# Designing a nanobody against pyrimidine/purine nucleoside phosphorylase

The target was a bacterial pyrimidine/purine nucleoside phosphorylase. The site consisted mainly of β-strands and adjoining loops, with aromatic side chains among polar and charged ones.

Target sequence: MSDKFDNVSVGKKANVFFDGKCVSHSVFFPDGSRKTVGVILPGSQLTFNVGAPELMEITSGTCDVKIAGEAAFKTYTAGTSFKVAENGSFDIHAKDEVNYVCSFG

Starting nanobody: QVQLQESGGGLVQAGGSLRLSCAASGRTSKLYTMGWFRKAPGKEREFVAAITLDYDDTYYADSVKGRFAFSRDNAKNTVYLQMNSLKPEDTAVYYCVAVKYFIHAVDIEKDYDYWGQGTQVTVSS

Computed backbone of the complex, before any changes:
């Protein structure tokens, strides 16, 4: 995966969640789709409940993730990804600053 | 399964204040984010403000920042938008919105599943 998105619009105002522990920007593609590009701060332990299905691609750092319905946490690092089903959830434990790209649908 | 009821709209002179309320009823146990959009004549609907119900993180459109403020009453599943220093350009129908799951950006109107019927705010010069 490239380190950059080309030919996109970026929302200038950050999305700030979980008392500042997760920060992202929306990125809008010419085909009308969007993704978010973000960071989860070191030591964060967050729970995400999702609506539409999501793909979480880890671009930097190390985290342990437990997807609802799975037996245990699994470690993800740069270049790895996980999917979350419609109306699913996951717990994510960031060991350091974790950078990610979230895609929807 | 969630109903949103706005109140507190009306007519006010420029420089005045109004407080909007939005009460949520029905299956409200997993509401995650509540907010406001507004529709002025001849304009597209635009984001005004939002609050996350886990950490009370608040978000404001630049055009209202510093003039509008959120608060809420968890016991009543009600959010309030205090609107101060109102300007004629704030004239619009204000819609309360809500969603039951994490949304990655609070200002994307299509991510909100529940919409109130709207309340009119008119600011005269």
């Amino acid at each position: 995966m490239s380190d950059k998105f080309d030919n996109v619009s970026v929302g200038k105002k950050a999305n700030v969640f979980f008392d500042g522990k997760c920060v992202s920007h929306s990125v809008f593609f010419p085909d009308g789709s969007r993704k978010t590009v973000g960071v989860i701060l070191p030591g964060s332990q967050l729970t995400f409940n999702v609506g539409a299905p999501e793909l979480m691609e880890i671009t930097s750092g190390t985290c342990d993730v437990k997807i609802a319905g799975e037996a245990a946490f699994k470690t993800y690092t740069a270049g790895t990804s996980f999917k979350v089903a419609e109306n699913g959830s996951f717990d994510i434990h960031a060991k350091d600053e974790v950078n990610y790209v979230c895609s929807f649908g | 399964q969630v109903q949103l009821q706005e109140s507190g709209g009306g007519l006010v002179q420029a420089g005045g204040s109004l407080r909007l309320s939005c009460a949520a009823s029905g299956r409200t146990s997993k509401l995650y984010t509540m907010g406001w959009f507004r529709k002025a004549p001849g304009k597209e609907r635009e984001f005004v403000a939002a609050i996350t119900l886990d950490y009370d993180d608040t978000y404001y459109a630049d055009s209202v920042k510093g003039r509008f403020a959120f608060s809420r009453d968890n016991a009543k599943n009600t959010v309030y938008l205090q609107m101060n220093s109102l300007k004629p350009e704030d004239t619009a129908v204000y819609y309360c919105v809500a969603v039951k799951y994490f949304i990655h950006a609070v200002d994307i109107e299509k991510d909100y599943d529940y919409w109130g019927q709207g309340t009119q705010v008119t600011v005269s010069s």

All structures and changes in binding described here came from computation, not experiment. Residues are numbered sequentially along each chain, without an antibody numbering scheme, and belong to the nanobody unless assigned to the target. Each mutant was made from, and compared with, the best design so far.

## 1. Y101D

Tyr101, in CDR3, packed against target loop residues Val50 and Gly51. With aspartate there, the modelled interface deteriorated, and no reliable pose emerged. A short, charged side chain probably could not replace the ring's nonpolar surface. Tyr101 stayed.

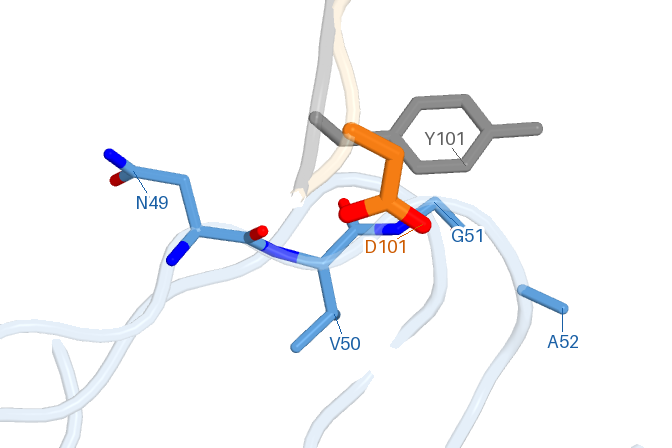
Y101D overlaid on the earlier pose near target Val50 and Gly51, with the old side chain gray, the new orange and target residues blue. Only one of the repeated predictions is pictured each time, with dashes for its possible hydrogen bonds; the text counts only contacts that most of the models share.

## 2. Y101F/F102Y

This pair moved a hydroxyl between neighbouring rings. Tyr101 lay against target Val50 and Gly51; Phe102 contacted target Phe17, Phe18 and Phe48 and made a backbone hydrogen bond with target Asn49. The modelled interface worsened, leaving the pose uncertain, and both mutations were dropped. A hydroxyl may fit poorly among the target's phenylalanines, but either mutation could have been responsible.

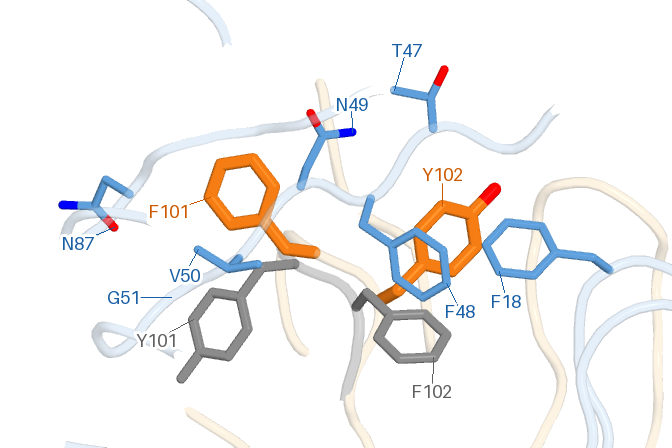
Y101F/F102Y overlaid on the earlier pose near target Phe18, Phe48, Asn49 and Val50.

## 3. Y59F/D107N

Tyr59, in CDR2, packed on target Val16 and hydrogen-bonded to its backbone, while Asp107 in CDR3 had no steady contact. The modelled interface improved, and both mutations were kept.

Phe59 gave up the hydrogen bond but touched both target Val16 and Phe17. Asn107 remained uninvolved. Asp57 also settled against target Phe17 and lost an unfavorable approach to target Asp19. Better nonpolar packing may have helped, though this mutant could not apportion the credit.

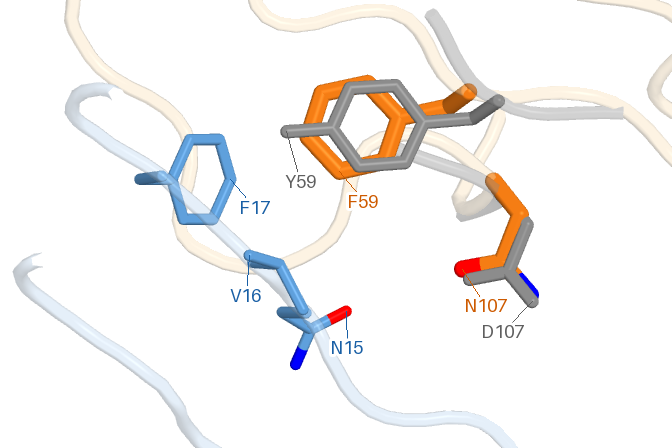
Y59F/D107N with target Asn15, Val16 and Phe17.

## 4. M34T

Met34, in CDR1, made no lasting contact with the target. Threonine improved the modelled interface and was carried forward. It made no steady contact either, but His104 gained packing on target Phe48, and Ile108 on target Arg34. The smaller residue may have acted indirectly by shifting CDR3.

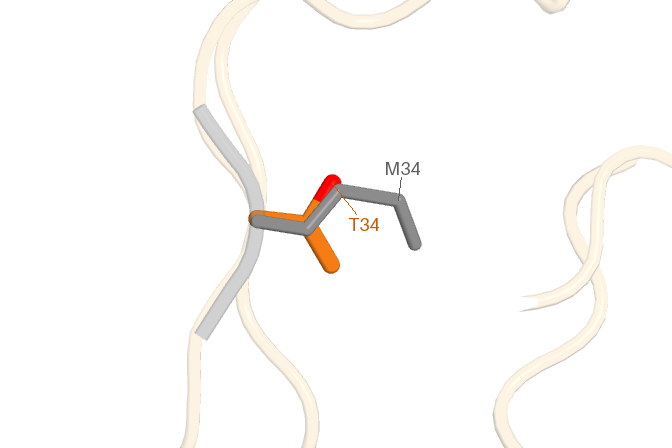
M34T, with no target residue near enough to draw.

## 5. T28D/I108Y/K110E

Thr28 in CDR1 had no steady contact. In CDR3, Ile108 packed on target Phe28 and Arg34, and Lys110 grazed target Gly32. Together the mutations gave a better modelled interface, and all were retained.

Tyr108 packed on target Phe28, Glu110 formed a salt bridge with target Arg34, and Asp28 stayed out of contact. His104 lost its packing on target Phe48. Aromatic pairing and complementary charge are both plausible contributors.

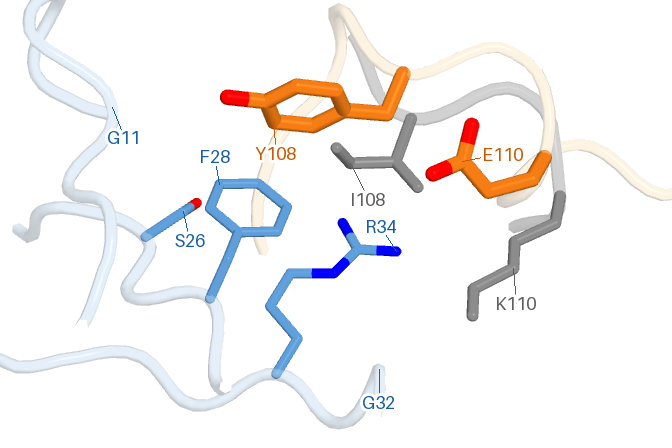
I108Y and K110E near target Phe28, Gly32 and Arg34.

## 6. D57E

Asp57, in CDR2, rested on target Phe17 and hydrogen-bonded to the backbone of target Phe18 and Asp19. Lengthening it to glutamate made the modelled interface deteriorate, so aspartate remained.

Glu57 kept those interactions and added packing on target Phe18. However, Thr52 lost target Phe17, Phe59 lost target Val16, and Glu110 lost its salt bridge. Accommodating the extra methylene probably displaced the nanobody.

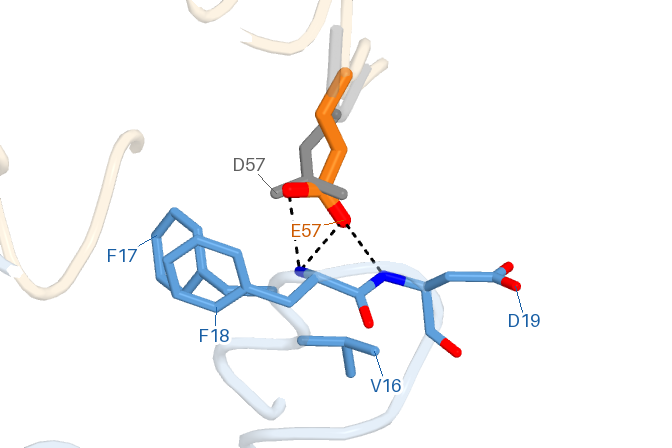
D57E beside target Val16, Phe17, Phe18 and Asp19.

## 7. V106I

Val106, in CDR3, packed on target Phe17. The modelled interface was poorer with isoleucine, which was discarded. Ile106 touched the same ring, while framework Lys65 came near the like-charged target Lys13. The contacts offer no clear explanation, although space here may be tight.

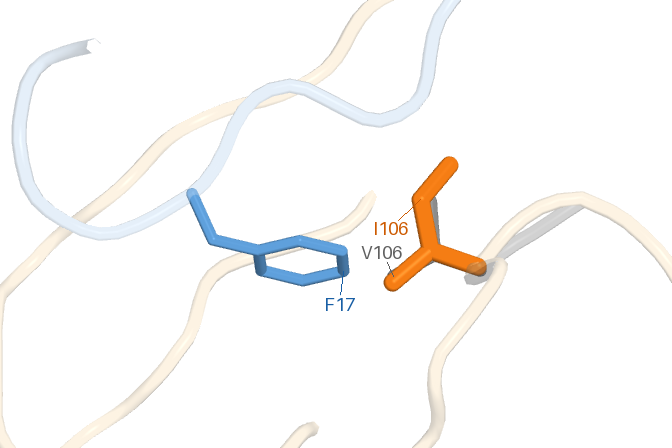
V106I beside target Phe17.

## 8. Y55G/Y108S

Tyr55 in CDR2 lay against target Phe18, and Tyr108 against target Phe28. The modelled interface deteriorated sharply, and both tyrosines stayed.

Gly55 had no steady contact, and Ser108 only brushed target Arg34. Thr52 also lost target Phe17, and Lys65 approached target Lys13. Removing aromatic packing from both loops probably caused the decline, in unknown proportions.

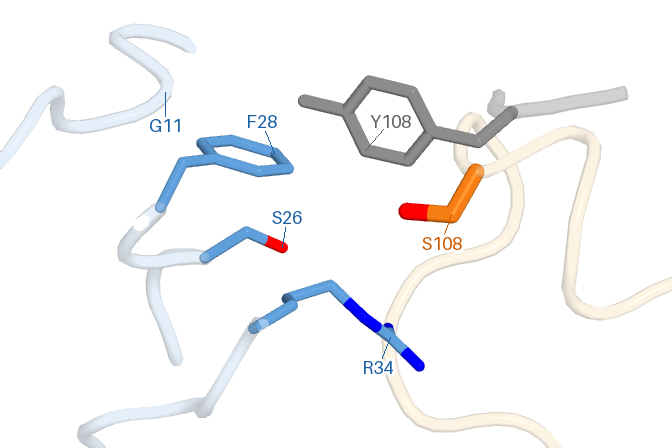
Y108S near target Phe28 and Arg34.

## 9. Y108T

Here Tyr108, the partner of target Phe28, was replaced alone. Threonine left the modelled interface far worse, without a dependable pose, and was rejected. A small polar side chain presumably covered too little of the target's ring.

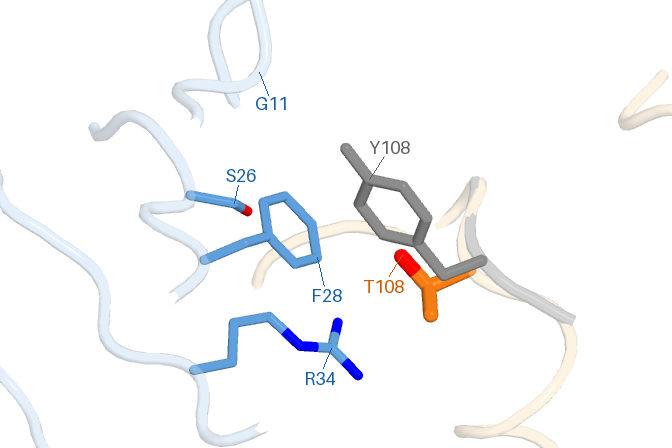
Y108T overlaid on the earlier pose near target Phe28 and Arg34.

## 10. Y55R/Y108K

Long, positive side chains replaced the tyrosines that contacted target Phe18 and Phe28. A large deterioration of the modelled interface followed, with no trustworthy pose, and neither mutation was kept. Flexible chains may have substituted poorly for flat rings, and target Arg34 could have repelled Lys108.

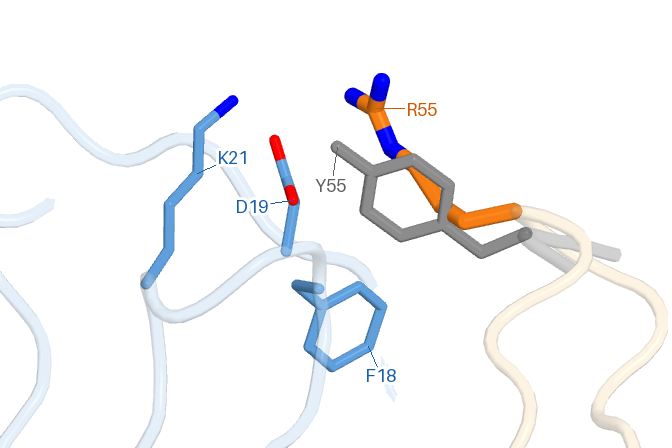
Y55R overlaid on the earlier pose near target Phe18, Asp19 and Lys21.

## 11. D56G

Asp56 sat between the contacting CDR2 residues Tyr55 and Asp57 but had no steady partner itself. With glycine, the modelled interface improved, and this mutant became the best design so far.

Gly56 made no steady contact, and Lys65 moved near target Lys13, so the contacts do not explain the gain. Glycine may have eased the loop's turn or removed unhelpful negative charge.

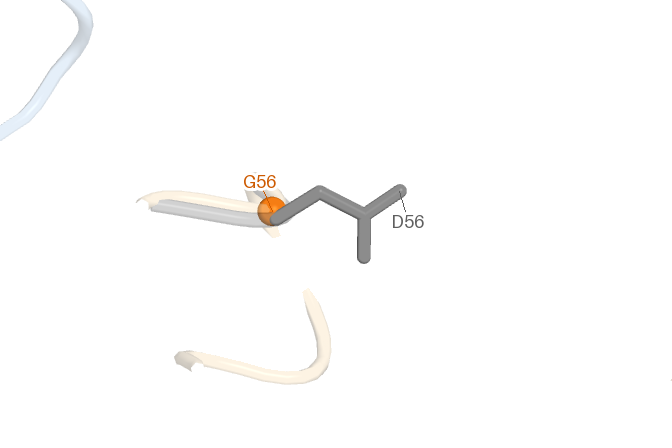
D56G, with no target residue within drawing range.

## 12. Y108N

Asparagine replaced the Tyr108 ring that packed on target Phe28. The modelled interface worsened greatly, and the nanobody could not be placed reliably. As with threonine, a short polar group seemed unable to supply the packing. Tyr108 was retained.

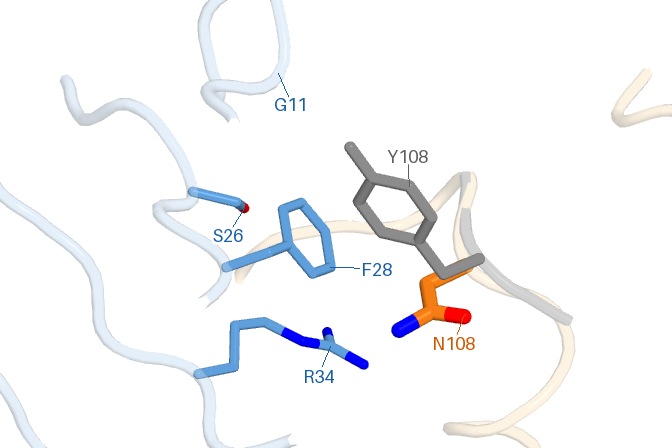
Y108N overlaid on the earlier pose near target Phe28 and Arg34.

## 13. I103P/Y108L

Ile103, in CDR3, barely reached target Phe17, whereas Tyr108 packed on target Phe28. This pair caused a marked deterioration of the modelled interface and was set aside.

Leu108 contacted target Phe28 and Arg34, Pro103 grazed target Arg34, and Phe102 gained target Phe18. However, His104 lost target Thr36, and Glu110's salt bridge disappeared. Proline may have distorted CDR3, so leucine cannot be judged separately.

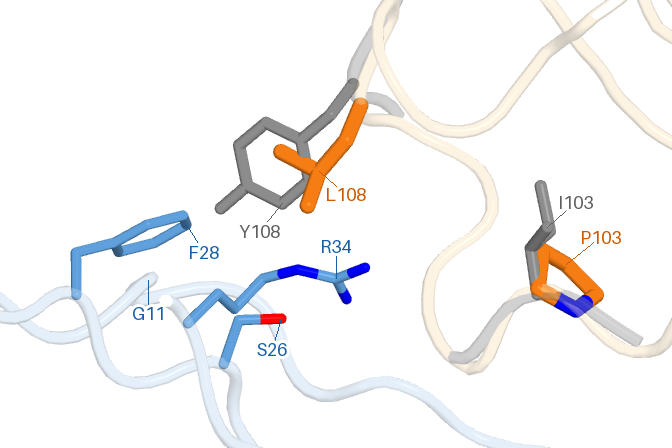
I103P/Y108L near target Phe28 and Arg34.

## 14. D111E

Asp111, in CDR3, formed a salt bridge with target Arg34. Although glutamate preserved the charge, the modelled interface deteriorated severely, and aspartate stayed.

Glu111 still paired with the arginine and Phe102 gained target Phe18, but Glu110 lost its bridge. The longer side chain probably disturbed the geometry that let the neighbouring acids share target Arg34.

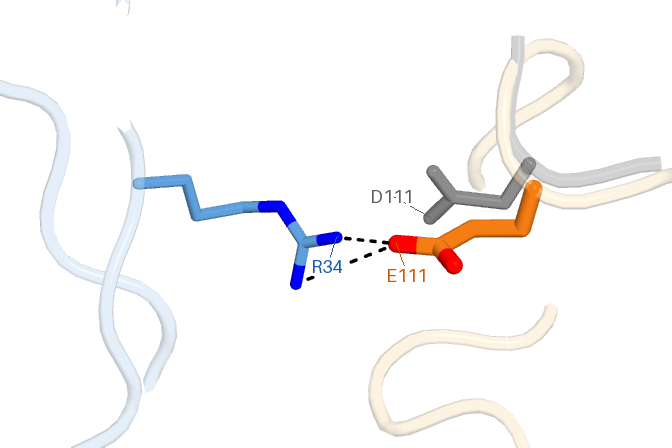
D111E with target Arg34.

## 15. F59Y

Phe59 packed on target Val16 and Phe17. Restoring the original tyrosine worsened the modelled interface, so phenylalanine remained.

Tyr59 kept that packing and regained the hydrogen bond to the target Val16 backbone. The bond perhaps failed to repay the cost of stripping water from the hydroxyl. This reversal supports a contribution from Y59F in the third mutant.

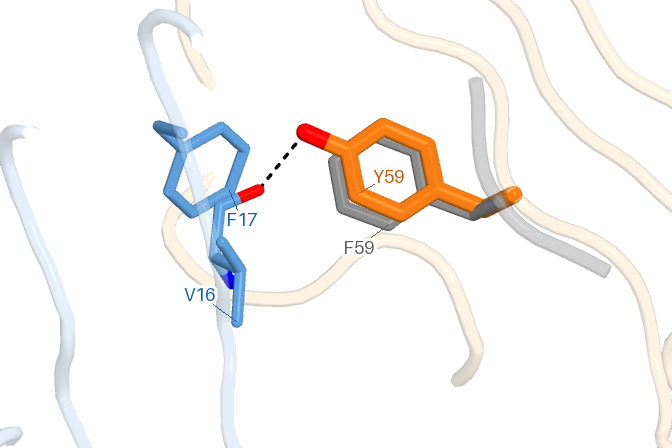
F59Y beside target Val16 and Phe17.

## 16. F102H

Phe102 packed on target Phe17 and Phe48, and its backbone hydrogen-bonded to that of target Asn49. Histidine produced a much poorer modelled interface and was not adopted. The same contacts persisted, suggesting that the smaller, more polar ring suited these hydrophobic surroundings less well.

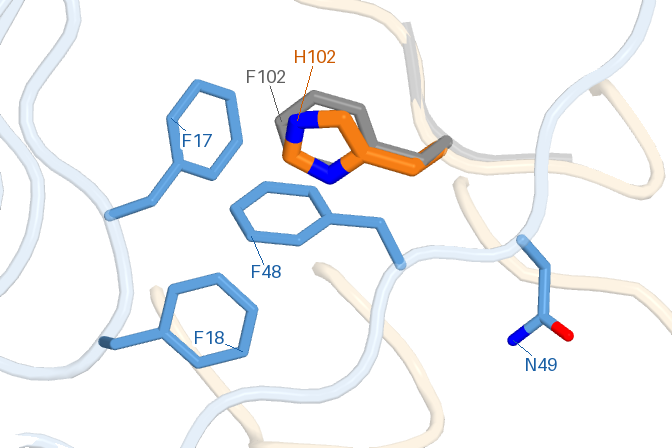
F102H among target Phe17, Phe18, Phe48 and Asn49.

## The resulting design

The best design overall was mutant 11, carrying T28D/M34T/D56G/Y59F/D107N/I108Y/K110E. Its modelled interface was far better than the starting one and was predicted with confidence.

Final nanobody: QVQLQESGGGLVQAGGSLRLSCAASGRDSKLYTTGWFRKAPGKEREFVAAITLDYGDTFYADSVKGRFAFSRDNAKNTVYLQMNSLKPEDTAVYYCVAVKYFIHAVNYEEDYDYWGQGTQVTVSS

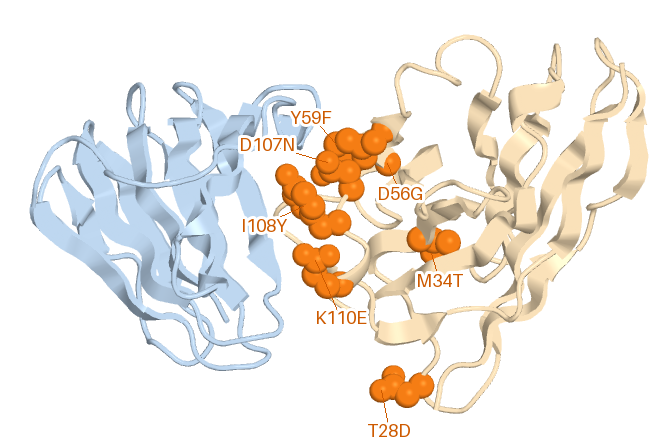
The final complex, with the target pale blue, the nanobody pale orange and side chains that differ from the start as orange spheres.

## What the target favors

The predictions favor aromatic packing: phenylalanine at 102 against target Phe17 and Phe48, phenylalanine at 59 against target Val16 and Phe17, tyrosine at 108 against target Phe28, and tyrosine at 101 against the target's Val50–Gly51 loop. Tyr55 covered target Phe18 and Asp19, but was never mutated alone.

They also favor exact side-chain size: Asp57 at the target's Phe18–Asp19 backbone, Val106 on target Phe17, and Asp111 sharing target Arg34 with Glu110. His104, hydrogen-bonded to target Asn15 and Glu54, and framework Tyr60 and Asp62, which engaged target Lys13, completed the main contacts but went untested. Away from direct contact, Thr34 and Gly56 were preferred.

The predictions argue against small polar residues at 108, aspartate at 101, more polar rings at 59 or 102, and larger side chains at 57, 106 or 111, even when the substitution looks conservative.